# Nanobody design review: DUF951 domain-containing protein

The target is a DUF951 domain-containing protein from the Terrabacteria group.

Target sequence: MADRPVLELWLGDVLQLRRSHPCGANTWQVVRLGADIGLVCRGCGRRVLIERRRLESRFVRFERRGDQALSAALVPVPRDSERSP

Starting nanobody, numbered sequentially along the chain: QVQLVESGGGLVQAGGSLRLSCAASGSISNILYMGWYRQAPGKQRELVATISKGGSTVYADSVKGRFTISRDNAKNTVYLQMNSLKPEDTAVYYCRHHILPGGNLEAYWGQGTQVTVSS

Computed backbone of the complex, before any changes:
């Protein structure tokens, strides 16, 4: 059926999500890229990890784009299985 | 506030080597990434190398095997050892750090240092 566009996230992106944080803010900054996405609430500074699919379902828009070059270079690698025999 | 100062650029013949340094000063805490970018005339700025807080490194394909990024944690300084330089490496090289001091990610640029590789 329809292709589901992959939301391309960059480290440092500031984005708006549909559901506000309890502090009343609804903007977040991307501080970690990986299998899960690290976000920091712009209103209160709390950090959360969110699954990419859950982030995509709540995504409204980008307010500011982060570092594309760095983000493209960061290949998703599971931290717990980084070592290779 | 954080200031980044690059040094070590210059003119070198092809096949030669240079070592760039980038020292960070100011209120520095929790540096997540330290990196080097470059911009040649008429081209977009590109990532050359980055090193994470944990020591993991990433290099652009064009510099793998020739360039080595390293850091001195005590001095908040990142280095770029550039060996086997080619004329294609000619560019202004910029240091950039990504820092998470409190709740927001901050990114800083240095002023840049010119590297010129003559054939």
């Amino acid at each position: 059926m329809a292709d589901r566009p992959v939301l391309e996230l960059w480290l440092g992106d500031v984005l708006q999500l549909r559901r506000s944080h309890p502090c009343g803010a609804n903007t977040w900054q991307v501080v970690r890229l990986g299998a899960d996405i690290g976000l920091v609430c712009r209103g209160c500074g709390r950090r959360v990890l969110i699954e990419r699919r859950r982030l995509e379902s709540r995504f409204v828009r980008f307010e500011r784009r982060g570092d594309q070059a760095l983000s493209a270079a960061l290949v998703p690698v599971p931290r717990d299985s980084e070592r290779s025999p | 506030q954080v200031q980044l100062v690059e040094s070590g650029g210059g003119l070198v013949q092809a096949g030669g080597s240079l070592r760039l340094s980038c020292a960070a000063s100011g209120s520095i805490s929790n540096i997540l990434y330290m990196g080097w970018y470059r911009q040649a005339p008429g081209k977009q700025r590109e990532l050359v190398a980055t090193i994470s807080k944990g020591g993991s490194t990433v290099y652009a394909d064009s510099v793998k095997g020739r360039f080595t990024i390293s850091r001195d944690n005590a001095k908040n300084t990142v280095y770029l050892q550039m060996n086997s330089l080619k004329p294609e490496d000619t560019a202004v090289y910029y240091c950039r750090h990504h820092i998470l001091p409190g709740g927001n990610l901050e990114a800083y640029w240095g002023q840049g240092t010119q590297v010129t590789v003559s054939s």

Every structure and binding outcome here is a computed prediction, and none has been measured.

## Candidate 1: p.Ser52Asp, p.Val58Ile, p.Gly103Tyr and p.Asn104Gly

These substitutions, when placed in the starting nanobody, favorably shift predicted binding. In CDR2, Ile58 keeps valine's contact with target Ala73 and also reaches Leu74 on the same helix, while position 52 stays clear of the target. In CDR3, Tyr103 rests against target Gly45, which glycine only grazed, and position 104 remains peripheral. The added packing plausibly helps, though no substitution is isolated. All four enter the working design.

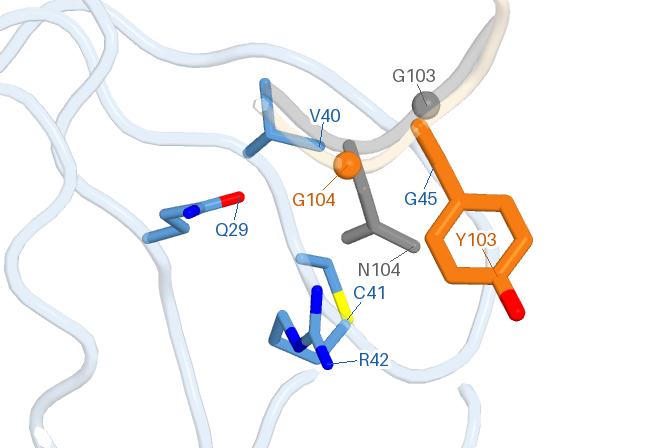
Close-up of p.Gly103Tyr and p.Asn104Gly near target Gln29, Val40, Arg42 and Gly45, with old side chains in gray, new ones in orange and target residues in blue. Dashes in these pictures mark polar contacts in a single prediction; the text follows the consensus of the predictions, so the two can differ.

## Candidate 2: p.Lys53Ser

When p.Lys53Ser is applied, predicted binding should persist essentially unchanged. Neither lysine nor serine makes a lasting contact from this CDR2 position, so the lost length and charge seem to matter little. The working design keeps Lys53.

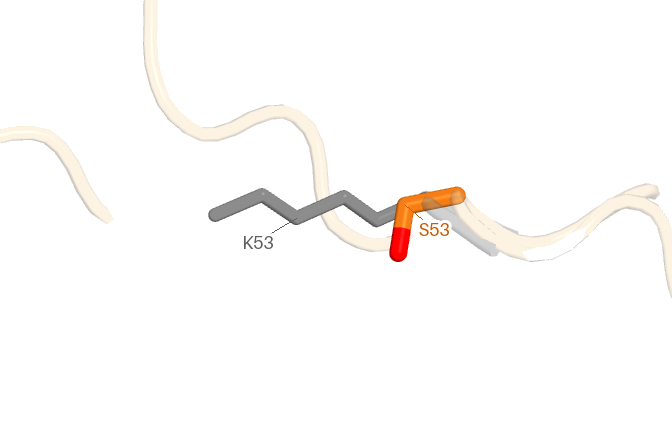
Close-up of p.Lys53Ser, with no target residue near enough to draw.

## Candidate 3: p.Tyr33Val and p.Leu100Val

With p.Tyr33Val and p.Leu100Val, predicted binding weakens sharply, and the nanobody cannot be placed reliably on the target. In the working design, Tyr33 of CDR1 lies against target Leu11, Leu70 and Leu74, and Leu100 of CDR3 against target Val31 and Arg47. Valine is hydrophobic but probably too short to replace that packing at one or both sites. The pair is discarded.

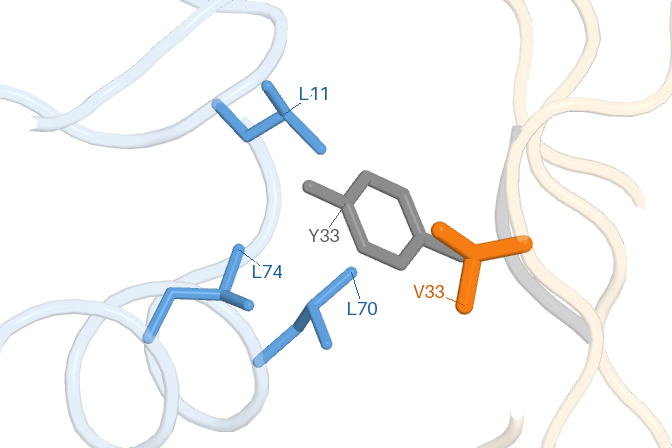
Close-up of p.Tyr33Val, laid onto the earlier design's pose, with target Leu11, Leu70 and Leu74.

## Candidate 4: p.Ile58Phe and p.Tyr103Trp

The p.Ile58Phe and p.Tyr103Trp substitutions greatly reduce predicted affinity. Ile58 had fitted against target Ala73 and Leu74, and Tyr103 against target Gly45, but the variant has no dependable binding geometry. Both replacements are bulkier, so crowding is a reasonable guess, though it cannot be assigned to either site. Neither is kept.

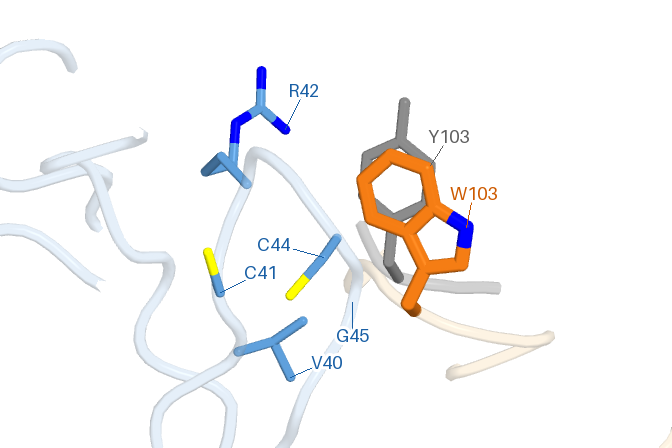
Close-up of p.Tyr103Trp with target Val40, Cys41, Arg42, Cys44 and Gly45.

## Candidate 5: p.Ile58Leu and p.Gly104Arg

For p.Ile58Leu with p.Gly104Arg, predicted binding is about steady. Leu58 covers target Ala73 and Leu74 as isoleucine does, suggesting that either aliphatic shape suits the helix. Where Gly104 only brushed the target, Arg104 forms a hydrogen bond to the backbone of target Arg42, but also brings two positive charges together. Those effects may cancel. The working design stays as it is.

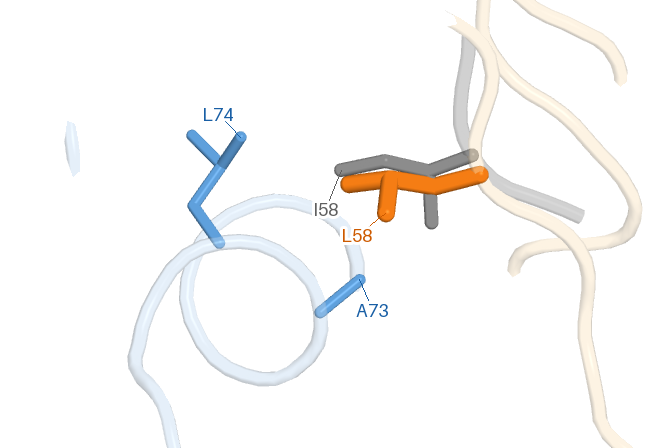
Close-up of p.Ile58Leu with target Ala73 and Leu74.

## Candidate 6: p.His98Tyr

Following p.His98Tyr, the modelled complex is less stable. Both residues at this CDR3 position pack against target Leu11, Asp67 and Leu70 and form a hydrogen bond to Asp67, so the contacts do not explain the loss. The smaller histidine ring may simply fit better, and it is retained.

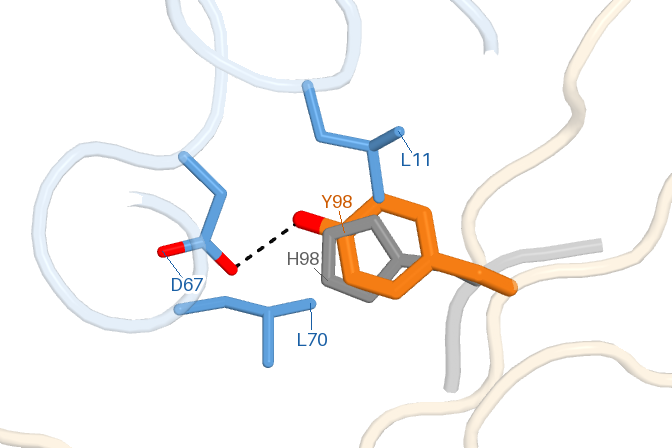
Close-up of p.His98Tyr with target Leu11, Asp67 and Leu70.

## Candidate 7: p.Arg96Lys and p.Gly104Asp

Placed in the working design, p.Arg96Lys and p.Gly104Asp unfavorably shift predicted binding. Lys96, at the base of CDR3, preserves arginine's salt bridge to target Asp67, and Asp104 adds one to target Arg42, so the contacts alone would suggest a gain. Lysine may hold a carboxylate less well than arginine's forked guanidinium group does, or aspartate may constrain a loop that glycine left flexible. Both are dropped.

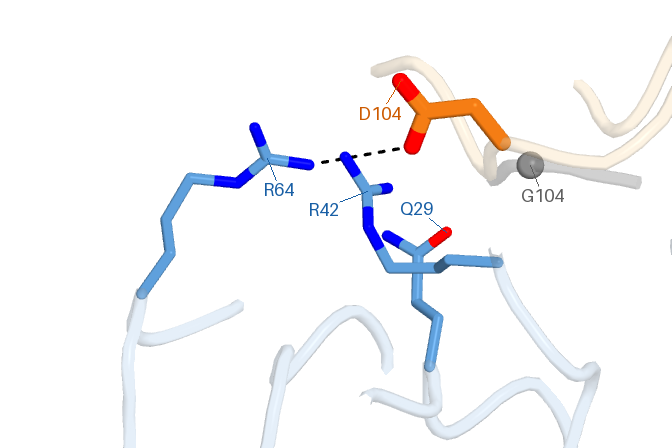
Close-up of p.Gly104Asp with target Gln29, Arg42 and Arg64.

## Candidate 8: p.Leu32Glu and p.Gly102Ser

When p.Leu32Glu and p.Gly102Ser are applied, the predicted hold on the target should weaken. In CDR1, Glu32 gives up leucine's faint contact with target Val31. In CDR3, Ser102 just reaches target Gly45 and Arg47, where glycine had no regular partner. Such marginal changes offer no clear explanation, and neither substitution goes forward.

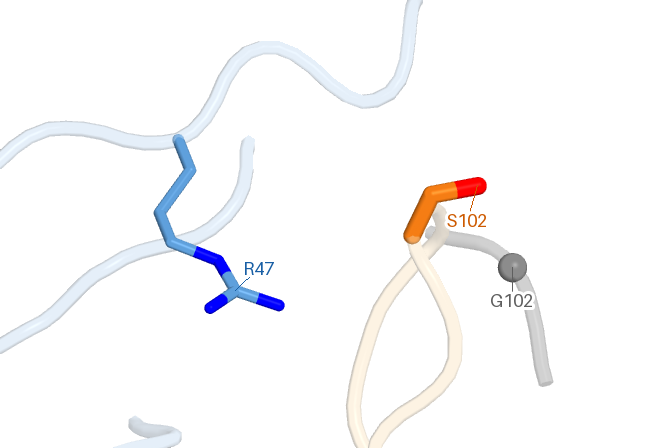
Close-up of p.Gly102Ser with target Arg47.

## Candidate 9: p.Met34Arg and p.Gly102Arg

With p.Met34Arg and p.Gly102Arg, predicted binding improves. Position 34 in CDR1 has no persistent target contact before or after, and Arg102 gains only a glancing one with target Gly45. Direct packing therefore accounts for little. An effect on loop conformation is possible, but which arginine matters is unknown. Both join the working design.

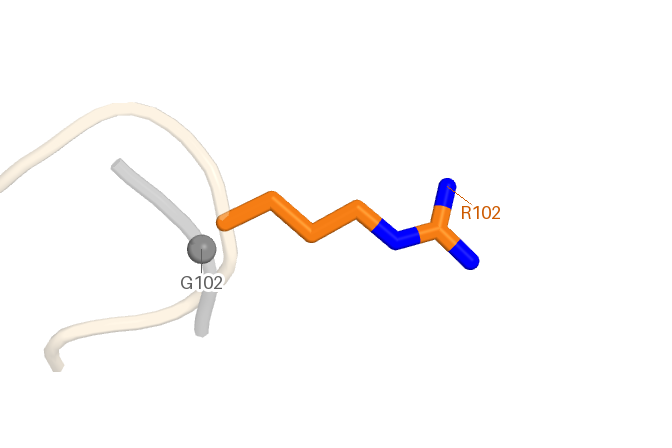
Close-up of p.Gly102Arg, with no target residue close enough to show.

## Candidate 10: p.Tyr33Arg

The p.Tyr33Arg substitution severely reduces predicted affinity. Arg33 still meets target Leu70 but loses Leu11 and Leu74. The disruption spreads to the binder's His98, which loses its hydrogen bond to target Asp67 and its packing on Leu70. The tyrosine ring thus appears both to cover a leucine patch poorly suited to a charged group and to support the neighboring contacts. Tyr33 stays.

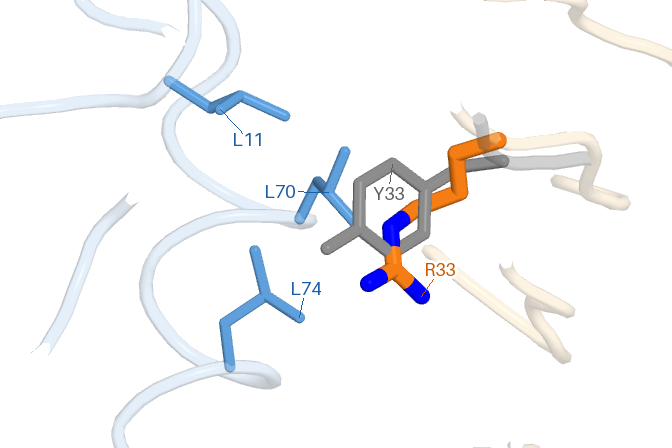
Close-up of p.Tyr33Arg with target Leu11, Leu70 and Leu74.

## Candidate 11: p.Arg96Tyr

For p.Arg96Tyr, predicted binding is much lower, and no trustworthy pose emerges. A neutral phenol cannot reproduce the salt bridge between Arg96 and target Asp67. Since this is the only substitution, it points to that charge pair as an anchor, although the ring's shape could also contribute. Arg96 is retained.

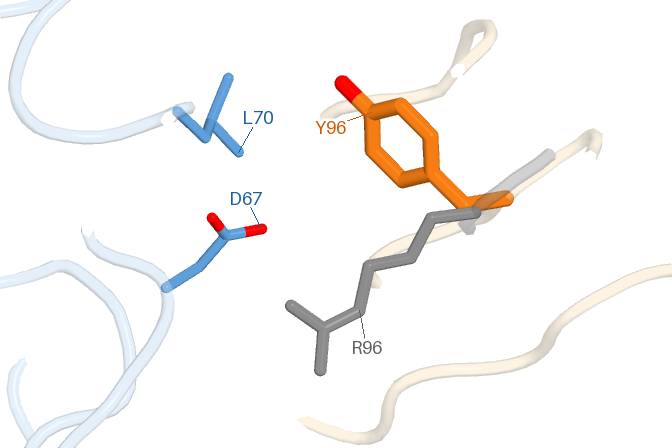
Close-up of p.Arg96Tyr with target Asp67 and Leu70.

## Candidate 12: p.Tyr33Met and p.Tyr59Thr

Following p.Tyr33Met and p.Tyr59Thr, the predicted complex is less stable. Met33 holds on to target Leu70 but lets go of Leu11 and Leu74, while the binder's Leu32 picks up contact with Leu11. Position 59 in CDR2 stays off the interface throughout. The likelier cause is that a slender methionine covers less of the patch than a ring, though Thr59 is not tested separately. The pair is set aside.

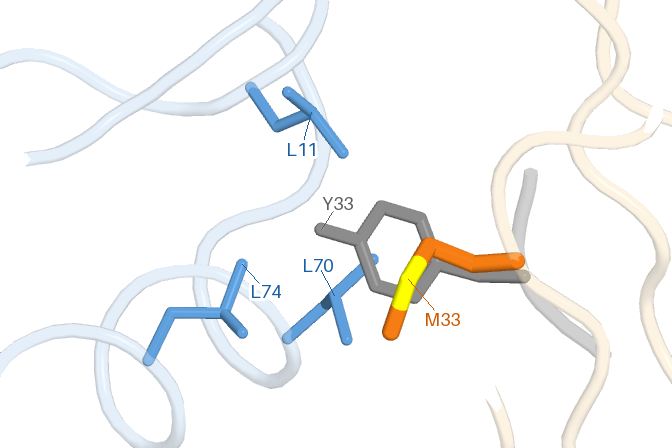
Close-up of p.Tyr33Met with target Leu11, Leu70 and Leu74.

## Candidate 13: p.Tyr33Arg, p.Leu100Ile, p.Arg102Lys and p.Leu105Gln

This set, when placed in the working design, shifts predicted binding very unfavorably and leaves the pose uncertain. Arg33 was already damaging alone and could be sufficient here. The set also replaces Leu105 of CDR3, which packs against target Leu11 and Gln29 and makes a backbone hydrogen bond with Gln29, with a polar residue. The milder changes at 100 and 102 cannot be judged against this background. None is adopted.

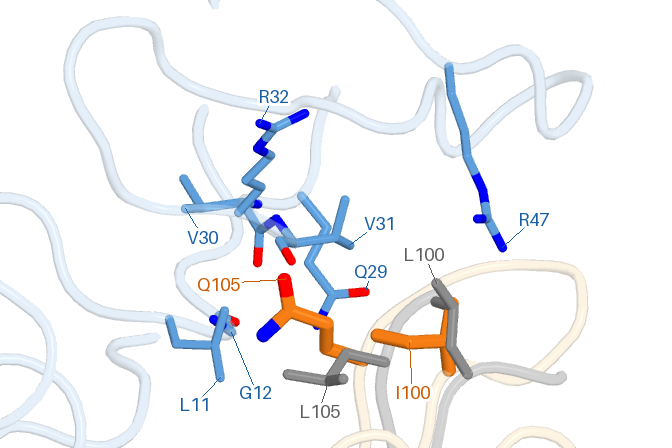
Close-up of p.Leu105Gln and p.Leu100Ile, laid onto the earlier design's pose, with target Leu11, Gln29, Val31 and Arg47.

## Candidate 14: p.Tyr33Arg, p.Tyr59Leu, p.Arg96Ser and p.Tyr103Trp

When these substitutions are applied, modelled binding should weaken drastically, and no reliable complex forms in the prediction. The binder loses both the ring over the target's leucine patch and the positive charge facing target Asp67. Those losses probably mask any effect at position 59, which had no contact, or at 103, which in this working design only skims target Arg42. The set is discarded.

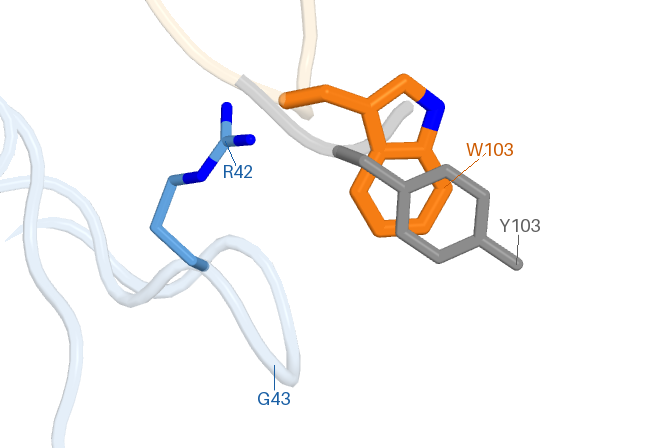
Close-up of p.Tyr103Trp with target Arg42 and Gly43.

## Candidate 15: p.Pro101Arg

With p.Pro101Arg, predicted binding improves greatly. Proline and arginine alike make only a fleeting contact with target Arg47, so the contacts do not account for the gain. Removing proline's backbone restraint may let CDR3 settle more comfortably, but that is an inference. Arg101 becomes part of the working design.

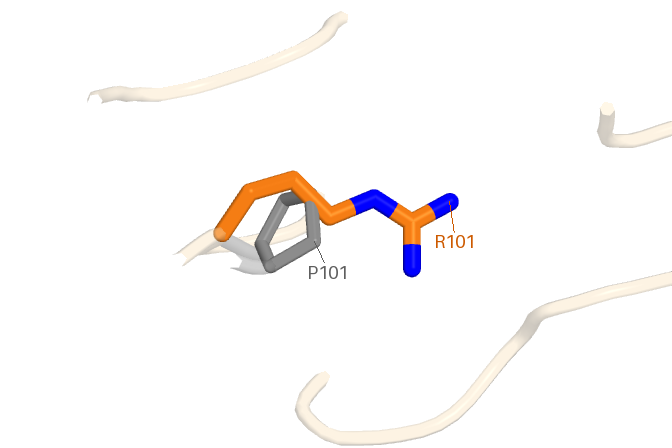
Close-up of p.Pro101Arg, with no target residue within drawing range.

## Candidate 16: p.Tyr33Asp, p.Leu100Phe, p.Arg102Phe and p.Leu105Ser

These substitutions reduce predicted affinity steeply, leaving no credible pose. Asp33 and Ser105 put small polar groups where tyrosine and leucine both covered target Leu11. Phe100 adds bulk where leucine met target Val31 and Arg47, and Phe102 replaces a peripheral arginine. Lost hydrophobic cover is a plausible cause, but the effects cannot be separated. None is carried forward.

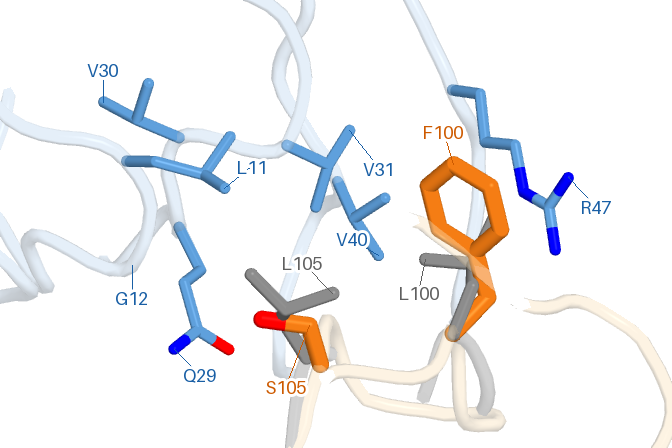
Close-up of p.Leu105Ser and p.Leu100Phe, laid onto the earlier design's pose, with target Leu11, Gln29, Val31 and Arg47.

## Candidate 17: p.Leu32Ala and p.Leu105Tyr

For p.Leu32Ala with p.Leu105Tyr, predicted binding is far lower, and the nanobody's placement is unresolved. Leu32 had only brushed target Val31, whereas Leu105 sat against target Leu11 with a backbone hydrogen bond to Gln29. That makes position 105 the stronger suspect, though this pair cannot prove it. Both leucines remain.

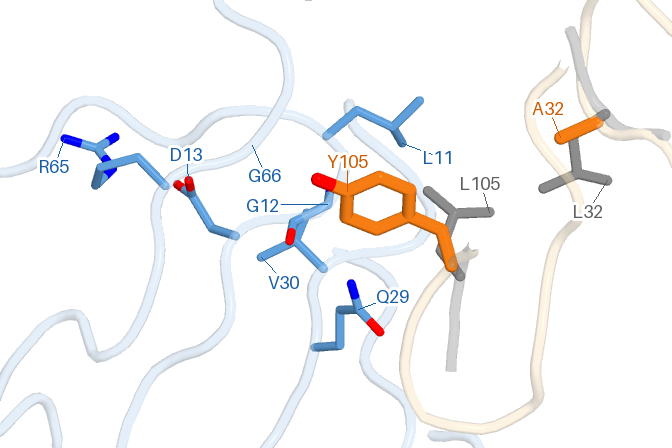
Close-up of p.Leu105Tyr and p.Leu32Ala, laid onto the earlier design's pose, with target Leu11, Gly12, Gln29 and Val30.

## Candidate 18: p.Leu105Tyr

Following p.Leu105Tyr alone, the modelled complex is much less stable. Tyr105 keeps the contact with target Leu11 and the backbone hydrogen bond to Gln29, and extends its packing to Gly12, Gln29 and Val31. Wider contact is therefore no guarantee of better predicted binding; the ring may be too large to sit here without strain. This substitution could by itself explain the previous candidate, and Leu105 stays.

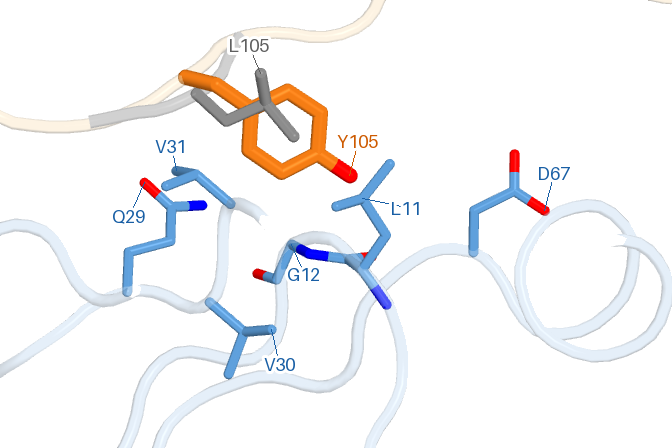
Close-up of p.Leu105Tyr with target Leu11, Gly12, Gln29 and Val31.

## Candidate 19: p.Leu32Gln and p.Leu105Tyr

Added to the working design, p.Leu32Gln and p.Leu105Tyr shift predicted binding strongly for the worse, with no dependable pose. Glutamine in place of the leucine that grazed target Val31 does not rescue Tyr105. The pose is lost in both pairings but survives with Tyr105 alone, hinting that Leu32 offers some support. Neither substitution is kept.

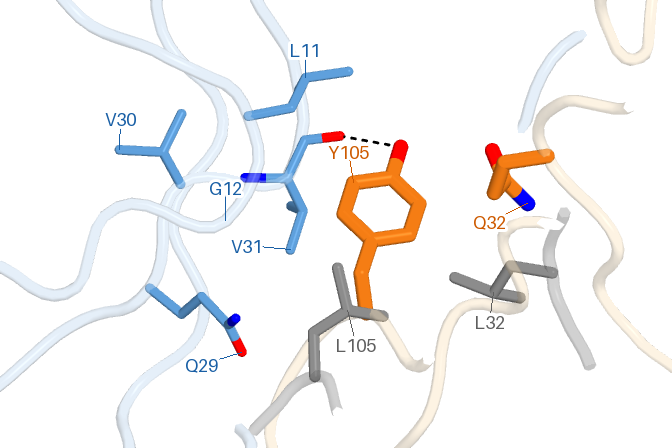
Close-up of p.Leu105Tyr and p.Leu32Gln with target Leu11, Gly12, Gln29 and Val31.

## The resulting design

The best design overall is candidate 15, which has a confidently modelled interface and is predicted to bind far better than the starting nanobody. It carries p.Met34Arg, p.Ser52Asp, p.Val58Ile, p.Pro101Arg, p.Gly102Arg, p.Gly103Tyr and p.Asn104Gly.

Final sequence: QVQLVESGGGLVQAGGSLRLSCAASGSISNILYRGWYRQAPGKQRELVATIDKGGSTIYADSVKGRFTISRDNAKNTVYLQMNSLKPEDTAVYYCRHHILRRYGLEAYWGQGTQVTVSS

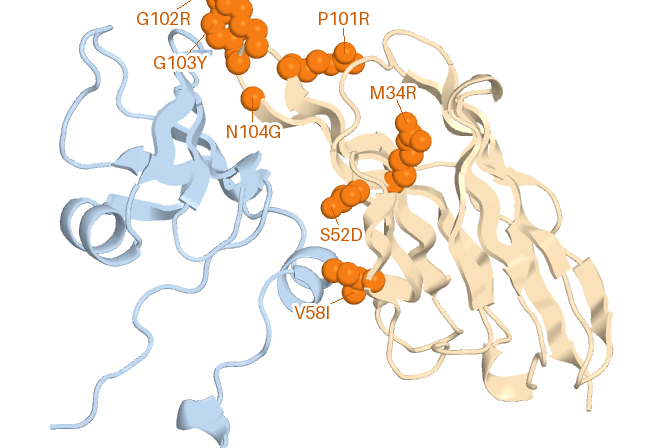
The whole final complex, with the target in pale blue, the binder in pale orange and side chains that differ from the start as orange spheres.

## What the predictions favor against this target

The predictions favor a binder that covers the target's Leu11, Leu70 and Leu74 patch while engaging its Asp67. Binder Tyr33 supplies the broad ring for the patch. Target Asp67 takes a salt bridge from Arg96 and hydrogen bonds from His98, preferred over tyrosine, and from framework Tyr37, which was never varied.

Around this core, medium aliphatic side chains are favored: isoleucine or leucine at 58 against target Ala73 and Leu74, Leu105 against target Leu11, and Leu100, never changed alone, against target Val31 and Arg47. The unvaried Leu47 and Thr50 of the binder also pack on the target's helix, and Tyr103 ends up along the target's Gly43, Cys44 and Gly45.

The predicted gains come from changes at the margins, most clearly arginine for proline at 101, and the contacts explain them only in part. The predictions argue against replacing Tyr33, removing the charge at 96, or putting tyrosine at 98 or 105. They also argue against trusting an extra salt bridge or broader packing as evidence of a better fit.